Researcher: Which surface does the binder cover? The target is the endolytic peptidoglycan transglycosylase RlpA from Nitrobacteraceae.

Target sequence: MSTLECGIASIYSSVSEETASGEDTSSENFTAAHRTLPFGAVVHVQNEENGHTVVVRITDRGPFVAGRIIDVSQIAARELHFTGLAKVCLRIVWTPPNAGGGK

Starting minibinder, 78 residues: QNYDEEDEEEMIMRMLEIFEEANDEVAEEMPDDDEDELPEIFDEMLKILNRALRTGNVEEFEEMFRELFERRLKEAKQ

Modeller: Its first two helices cover strands bearing the target's Val42, His44, Val55, Arg57, Val93 and Trp94, plus neighbouring Asn29, Phe30 and Glu79. Every structure here, and every gain, loss or tie, is computed rather than measured.

Researcher: Would ordering I12G+N50L give me a better binder?

Modeller: No, a far worse one is predicted, with no reliable placement on the target. Binder Ile12 rests against target Val55 and Val93, and binder Asn50 hydrogen-bonds to Val55's backbone. Glycine removes the hydrophobic side chain and leucine cannot make that bond; either could matter.

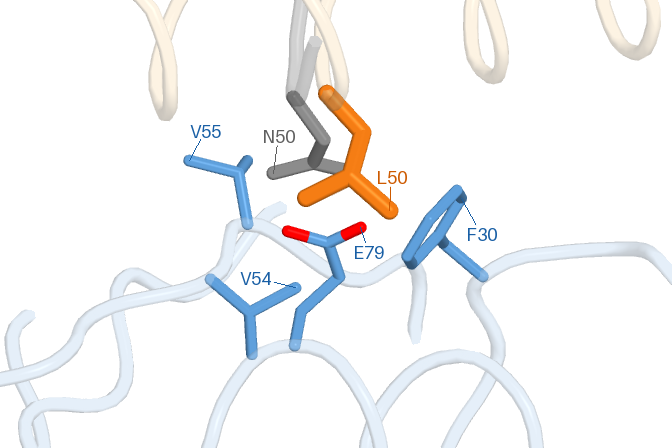
N50L laid onto the earlier pose near target Phe30 and Val55, with old side chains gray, new ones orange and target residues blue. In every panel, a dashed line is a polar contact in that particular model; the text counts only contacts that most of the models share.

Researcher: Does F42I+L46I tighten or loosen the modelled complex?

Modeller: It tightens it, making this the current lead. The binder shifts, and in helix 2 its residue 42 moves from target Val42 to Trp94. Binder Ile46 keeps target Phe30 and Val55, trading Val56 for Val42 and Arg57. Binder Phe19 gains target Val42 and Val93, so the hydrophobic surfaces may fit together better.

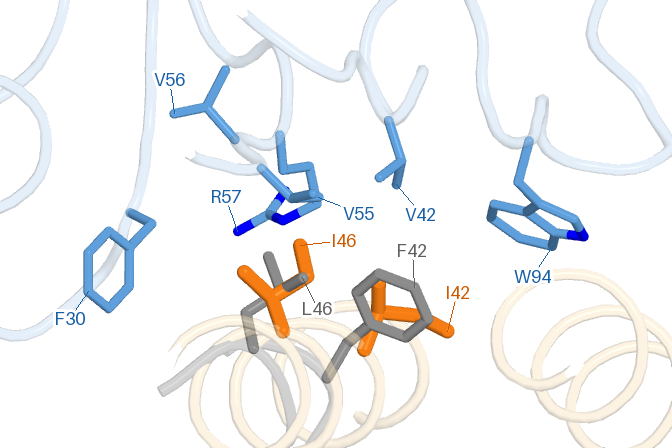
F42I+L46I beside target Phe30, Val42, Val55 and Trp94.

Researcher: Is predicted binding worse or better with L16F+N23G+M64E?

Modeller: Better, and all three carry forward. Binder Phe16 keeps target His44 and Val93 but loses Met1, Gly23 largely releases target Trp94, and position 64 stays outside the interface. Binder Phe19 gains Trp94 and Ile42 gains target Arg57, which may explain the improvement.

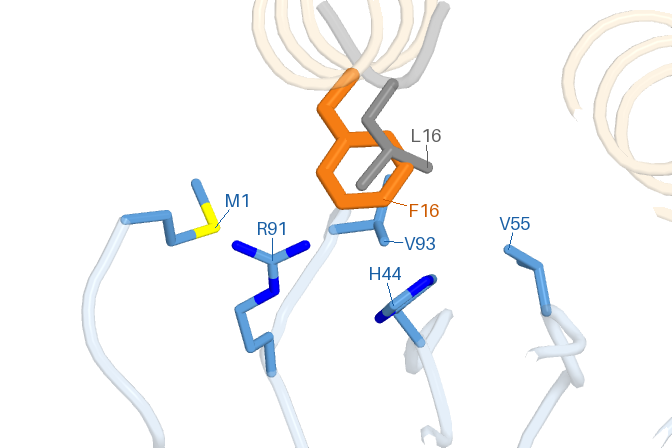
L16F near target Met1, His44 and Val93.

Researcher: After M13E+I42G, does predicted binding go down?

Modeller: Yes, it falls. Binder Glu13 largely gives up methionine's contact with target Met1, and Gly42 has no side chain to lay against target Arg57 and Trp94. The binder shifts, pulling its Phe19 off target Val42 and Val93.

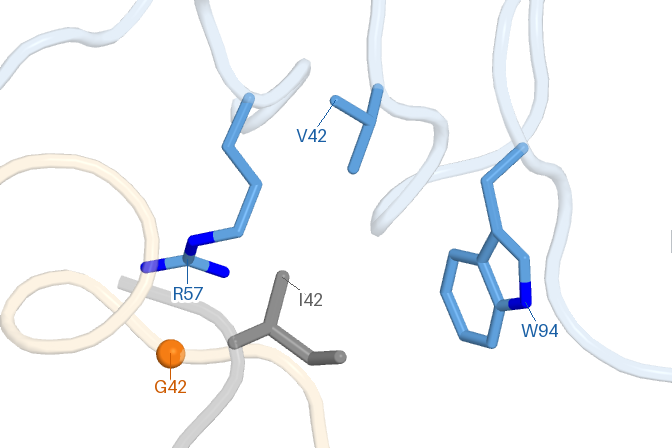
I42G near target Val42, Arg57 and Trp94.

Researcher: Would F19L+E20A give me a better binder?

Modeller: No, a predicted equivalent, so the current lead stays. In helix 1, Leu19 keeps only target Val42, losing Val93 and Trp94. Binder Ala20 still touches Trp94 and adds a hydrogen bond through its own backbone, perhaps compensating.

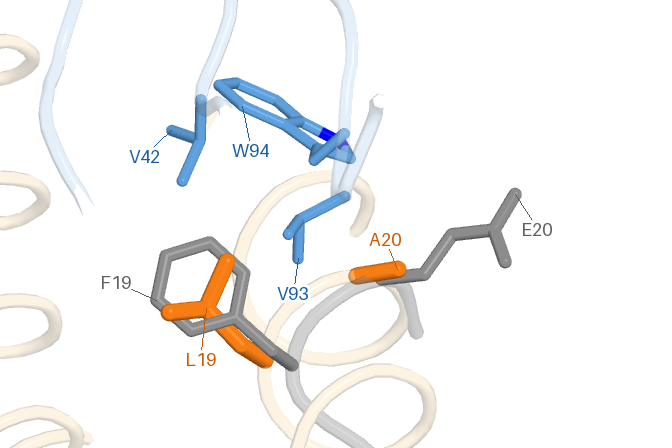
F19L+E20A beside target Val42, Val93 and Trp94.

Researcher: Does E20I+D24L+N50R+L53F tighten or loosen the modelled complex?

Modeller: It loosens it. Binder residue 20 moves from target Trp94 to Val93, Leu24 loses aspartate's hydrogen bond to Trp94, and Phe53 stays marginal. Binder Arg50 gives up the bond to target Val55's backbone and pairs with target Glu79, but binder Arg54 loses that partner, so the salt bridge merely changes hands.

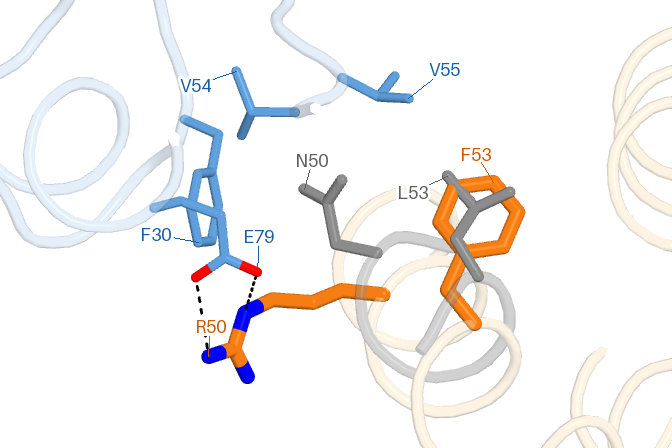
N50R+L53F near target Phe30, Val55 and Glu79.

Researcher: Is predicted binding worse or better with I12V+M13E+P39A?

Modeller: Neither, and the current lead stands. Binder positions 12 and 39 only graze target Arg91 and Arg57, respectively, before and after. Binder Glu13 keeps target Met1 and hydrogen-bonds to its backbone, while Ile42 loses Arg57. These peripheral positions seem tolerant.

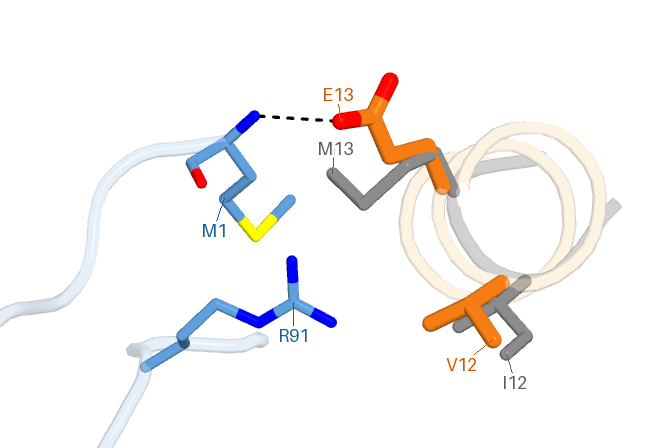
I12V+M13E near target Met1 and Arg91.

Researcher: Does predicted binding drop after F19L+D43S+L49F?

Modeller: Yes, it drops. Binder Leu19 retains only a faint touch on target Val42, while Phe49 meets target Val55 as leucine does. Binder Ser43, short and neutral, loses aspartate's salt bridge to target Arg57 and most contact with Asn29. Since F19L is tolerated alongside E20A, that bridge is a plausible suspect.

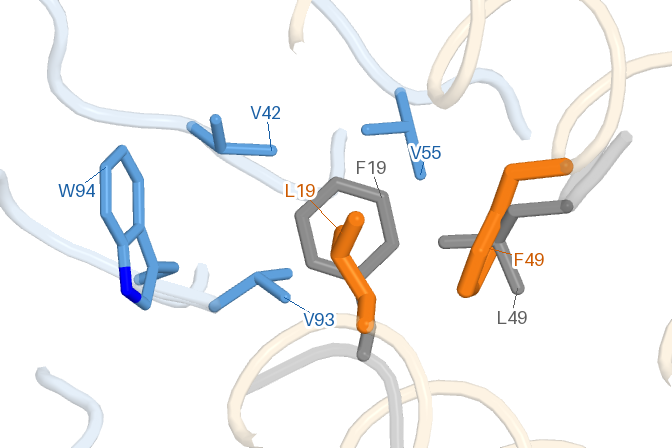
F19L+L49F beside target Val42, Val55, Val93 and Trp94.

Researcher: Would ordering F16Y+F19V+D43Q+K47F get me a better binder?

Modeller: No, a worse one is expected. Binder Tyr16 adds a hydrogen bond to target His44, but the small Val19 reaches only target Val93. Binder Gln43 bonds to target Asn29 yet lacks the charge for the Arg57 bridge, and Phe47 keeps target Phe30 while losing lysine's bond to Asn29.

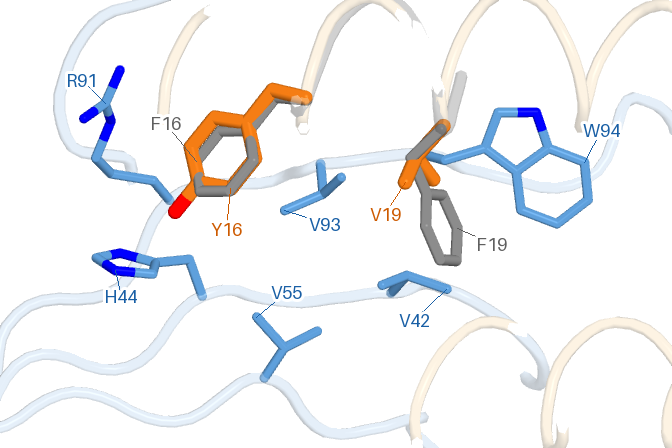
F16Y+F19V near target Val42, His44, Val93 and Trp94.

Researcher: In the model, does A27I+I46F+K47V tighten or loosen the complex?

Modeller: It loosens it. Binder Ile27 loses alanine's contact with target Pro97, Phe46 trades target Phe30 for Val56, and Val47 cannot hydrogen-bond to target Asn29. The binder shifts and its Phe16 leaves target His44 and Val93, possibly because the larger side chains fit poorly.

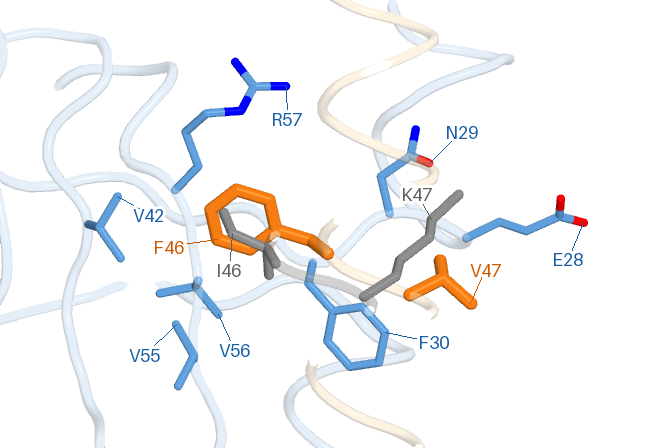
I46F+K47V near target Asn29, Phe30, Val55 and Val56.

Researcher: Is predicted binding worse or better with E20R+G23A+I42P+K74A?

Modeller: Worse. Binder Pro42 loses target Arg57 and Trp94, and proline may also distort helix 2. Binder Arg20 only skims Trp94, while Ala23 and Ala74 make no lasting contact. The binder shifts, separating its Phe19 from target Val42 and Val93.

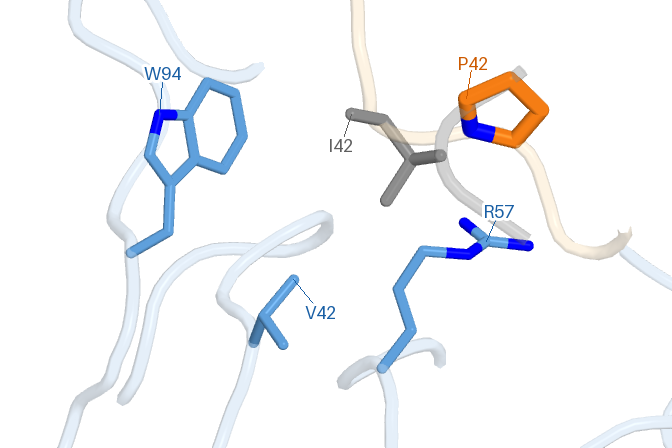
I42P near target Val42, Arg57 and Trp94.

Researcher: After F16D+I42D, does predicted binding decline?

Modeller: Yes, it declines. Binder Asp16 loses target His44 and most contact with Val93. Binder Asp42 loses target Trp94 and forms no salt bridge with nearby Arg57. Short, charged side chains probably suit these largely nonpolar contacts poorly, and the binder shifts.

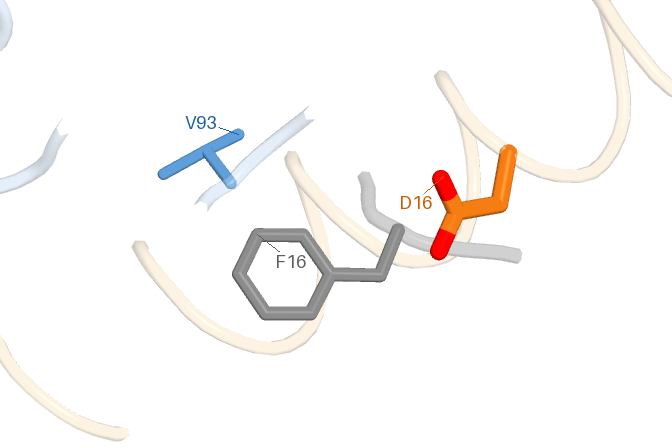
F16D near target Val93, with the old binder laid onto the new pose.

Researcher: Would M15L+E20R+D32A+P39A give me a better binder?

Modeller: Yes, by prediction, and it becomes the current lead. Binder Arg20 keeps target Trp94 and also lies against Val93, hydrogen-bonding to its backbone. Binder positions 15 and 32 remain outside the interface and 39 remains marginal. Arginine's reach is the visible change, though its contribution is not isolated.

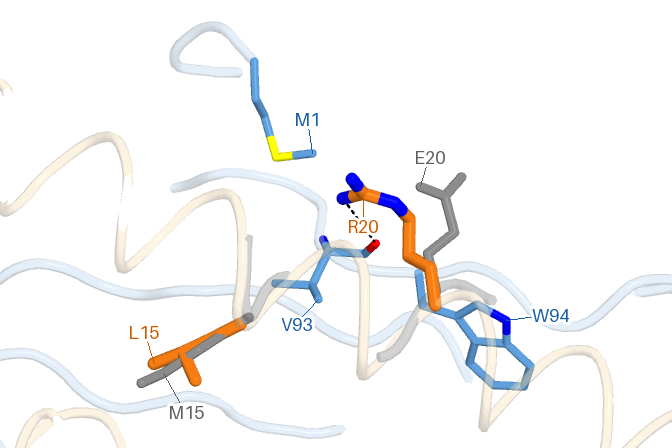
M15L+E20R with target Met1, Val93 and Trp94.

Researcher: Does F19I+L49I tighten or loosen the modelled complex?

Modeller: It loosens it. Binder Ile49 preserves the contact with target Val55, but Ile19 keeps only target Val93, apparently unable to span Val42 and Trp94 as the ring does. Binder Arg20 also loses Trp94, and Glu9 loses its salt bridge to target Arg91.

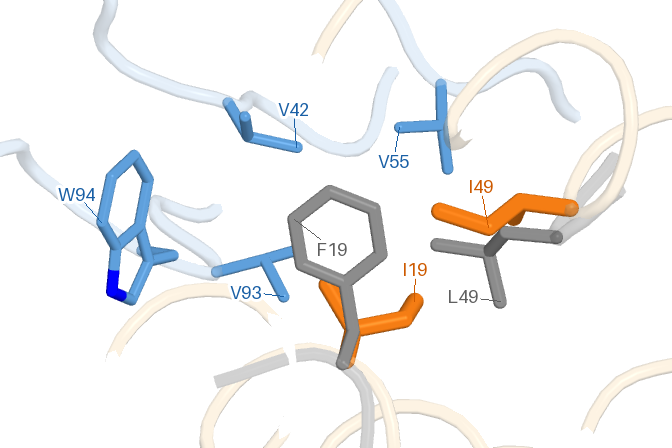
F19I+L49I beside target Val42, Val55, Val93 and Trp94.

Researcher: Is predicted binding worse or better with F16L+I18L?

Modeller: Better, so this is now the current lead. The restored binder Leu16 meets target Met1, His44 and Val93, just as Phe16 does in the previous lead, and position 18 stays outside the interface. Binder Arg20 even loses its bond to Val93. The contacts do not explain this gain.

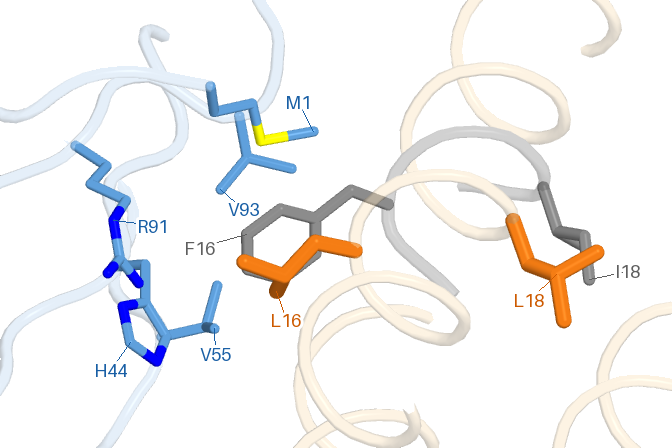
F16L+I18L with target Met1, His44 and Val93.

Researcher: Does predicted binding go down after E9D+L16T?

Modeller: Yes, it weakens. Binder Asp9, one carbon shorter, loses the salt bridge to target Arg91, and the smaller Thr16 loses target His44. Reach may matter at both positions. Binder Arg20 regains its bond to target Val93 without rescuing the mutant.

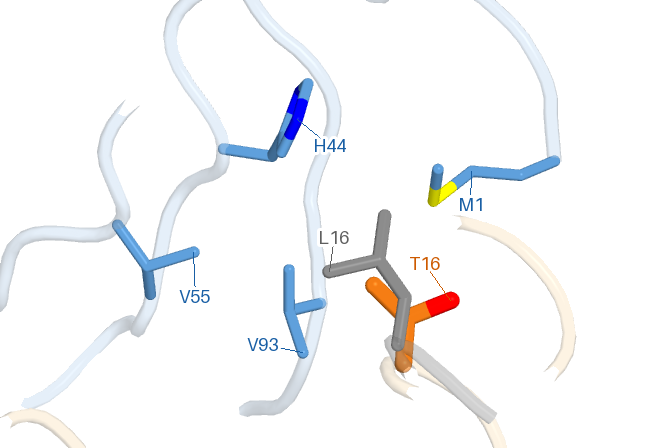
L16T near target Met1, His44 and Val93.

Researcher: Would ordering I42G+L49F give me a better binder?

Modeller: No, a much worse one is predicted. Binder Phe49 still meets target Val55, but Gly42 loses target Trp94. Binder Phe19 also leaves Trp94, and Leu16 leaves target His44. Removing the side chain at 42 may undermine neighbouring contacts, although L49F could contribute.

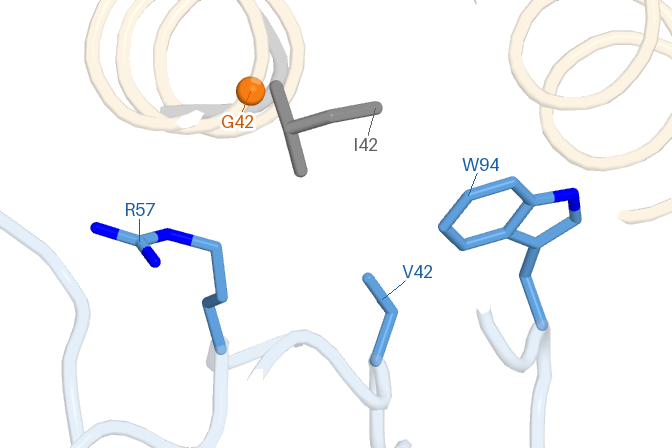
I42G beside target Val42, Arg57 and Trp94.

Researcher: Does L16I+R20Y+R54Y tighten or loosen the modelled complex?

Modeller: It loosens it. Binder Ile16 keeps leucine's partners, and Tyr20 settles against target Trp94, which arginine only brushes. Uncharged binder Tyr54, however, loses the salt bridge to target Glu79, the clearest candidate for the decline.

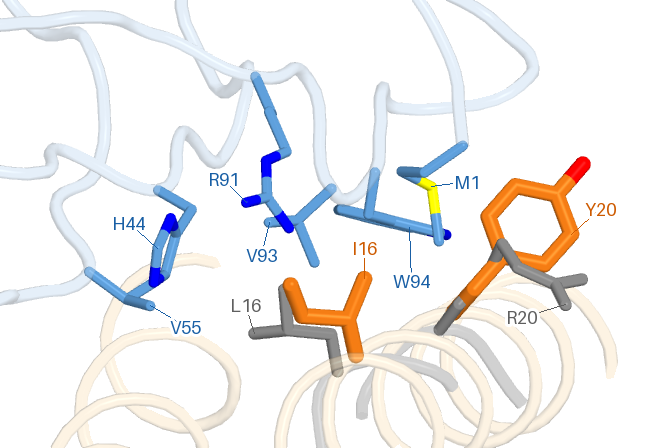
L16I+R20Y near target His44, Val93 and Trp94.

Researcher: Is predicted binding worse or better with G23S+D24P+L53D?

Modeller: Far worse. Binder Ser23 gains contact with target Trp94, but Pro24 loses aspartate's hydrogen bond to it and may disrupt helix 1. Binder Asp53 bonds to target Thr53, yet puts a charge where leucine skims target Val55. Binder Phe19 also loses target Val93.

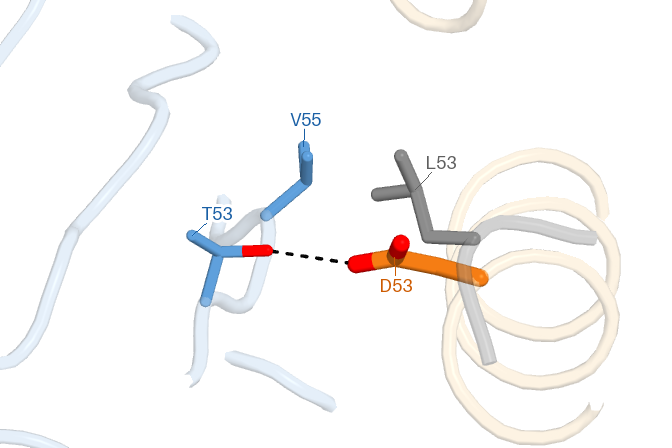
L53D near target Thr53 and Val55.

Researcher: Which design comes out best overall?

Modeller: The lead reached with F16L+I18L, predicted to bind far better than the start. It carries M15L+I18L+E20R+N23G+D32A+P39A+F42I+L46I+M64E, and its modelled interface is confident.

Final sequence: QNYDEEDEEEMIMRLLELFREAGDEVAEEMPADDEDELAEIIDEMIKILNRALRTGNVEEFEEEFRELFERRLKEAKQ

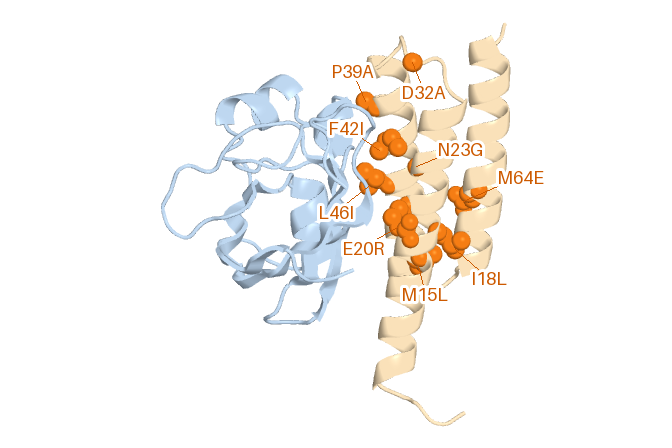
The whole final complex, with the target pale blue, the binder pale orange and side chains differing from the start as orange spheres.

Researcher: What does this target want from a binder?

Modeller: The predictions favor a hydrophobic centre. On the binder, that means leucine or phenylalanine at 16 against target His44 and Val93, and preferably phenylalanine at 19 across target Val42, Val93 and Trp94. In helix 2, they favor Ile42 against target Trp94, Ile46 against target Phe30, Val42 and Val55, and Leu49 beside Val55.

Around it, they favor salt bridges from binder Glu9, Asp43 and Arg54 to target Arg91, Arg57 and Glu79, respectively. They also favor hydrogen bonds from binder Asp24 to target Trp94, Lys47 to target Asn29, and Asn50 to target Val55's backbone.

They disfavor glycine, proline or aspartate at binder position 42, small polar residues at 16, proline within the contacting helices, and giving up those polar links. Because every mutant combines mutations, these preferences remain inferences.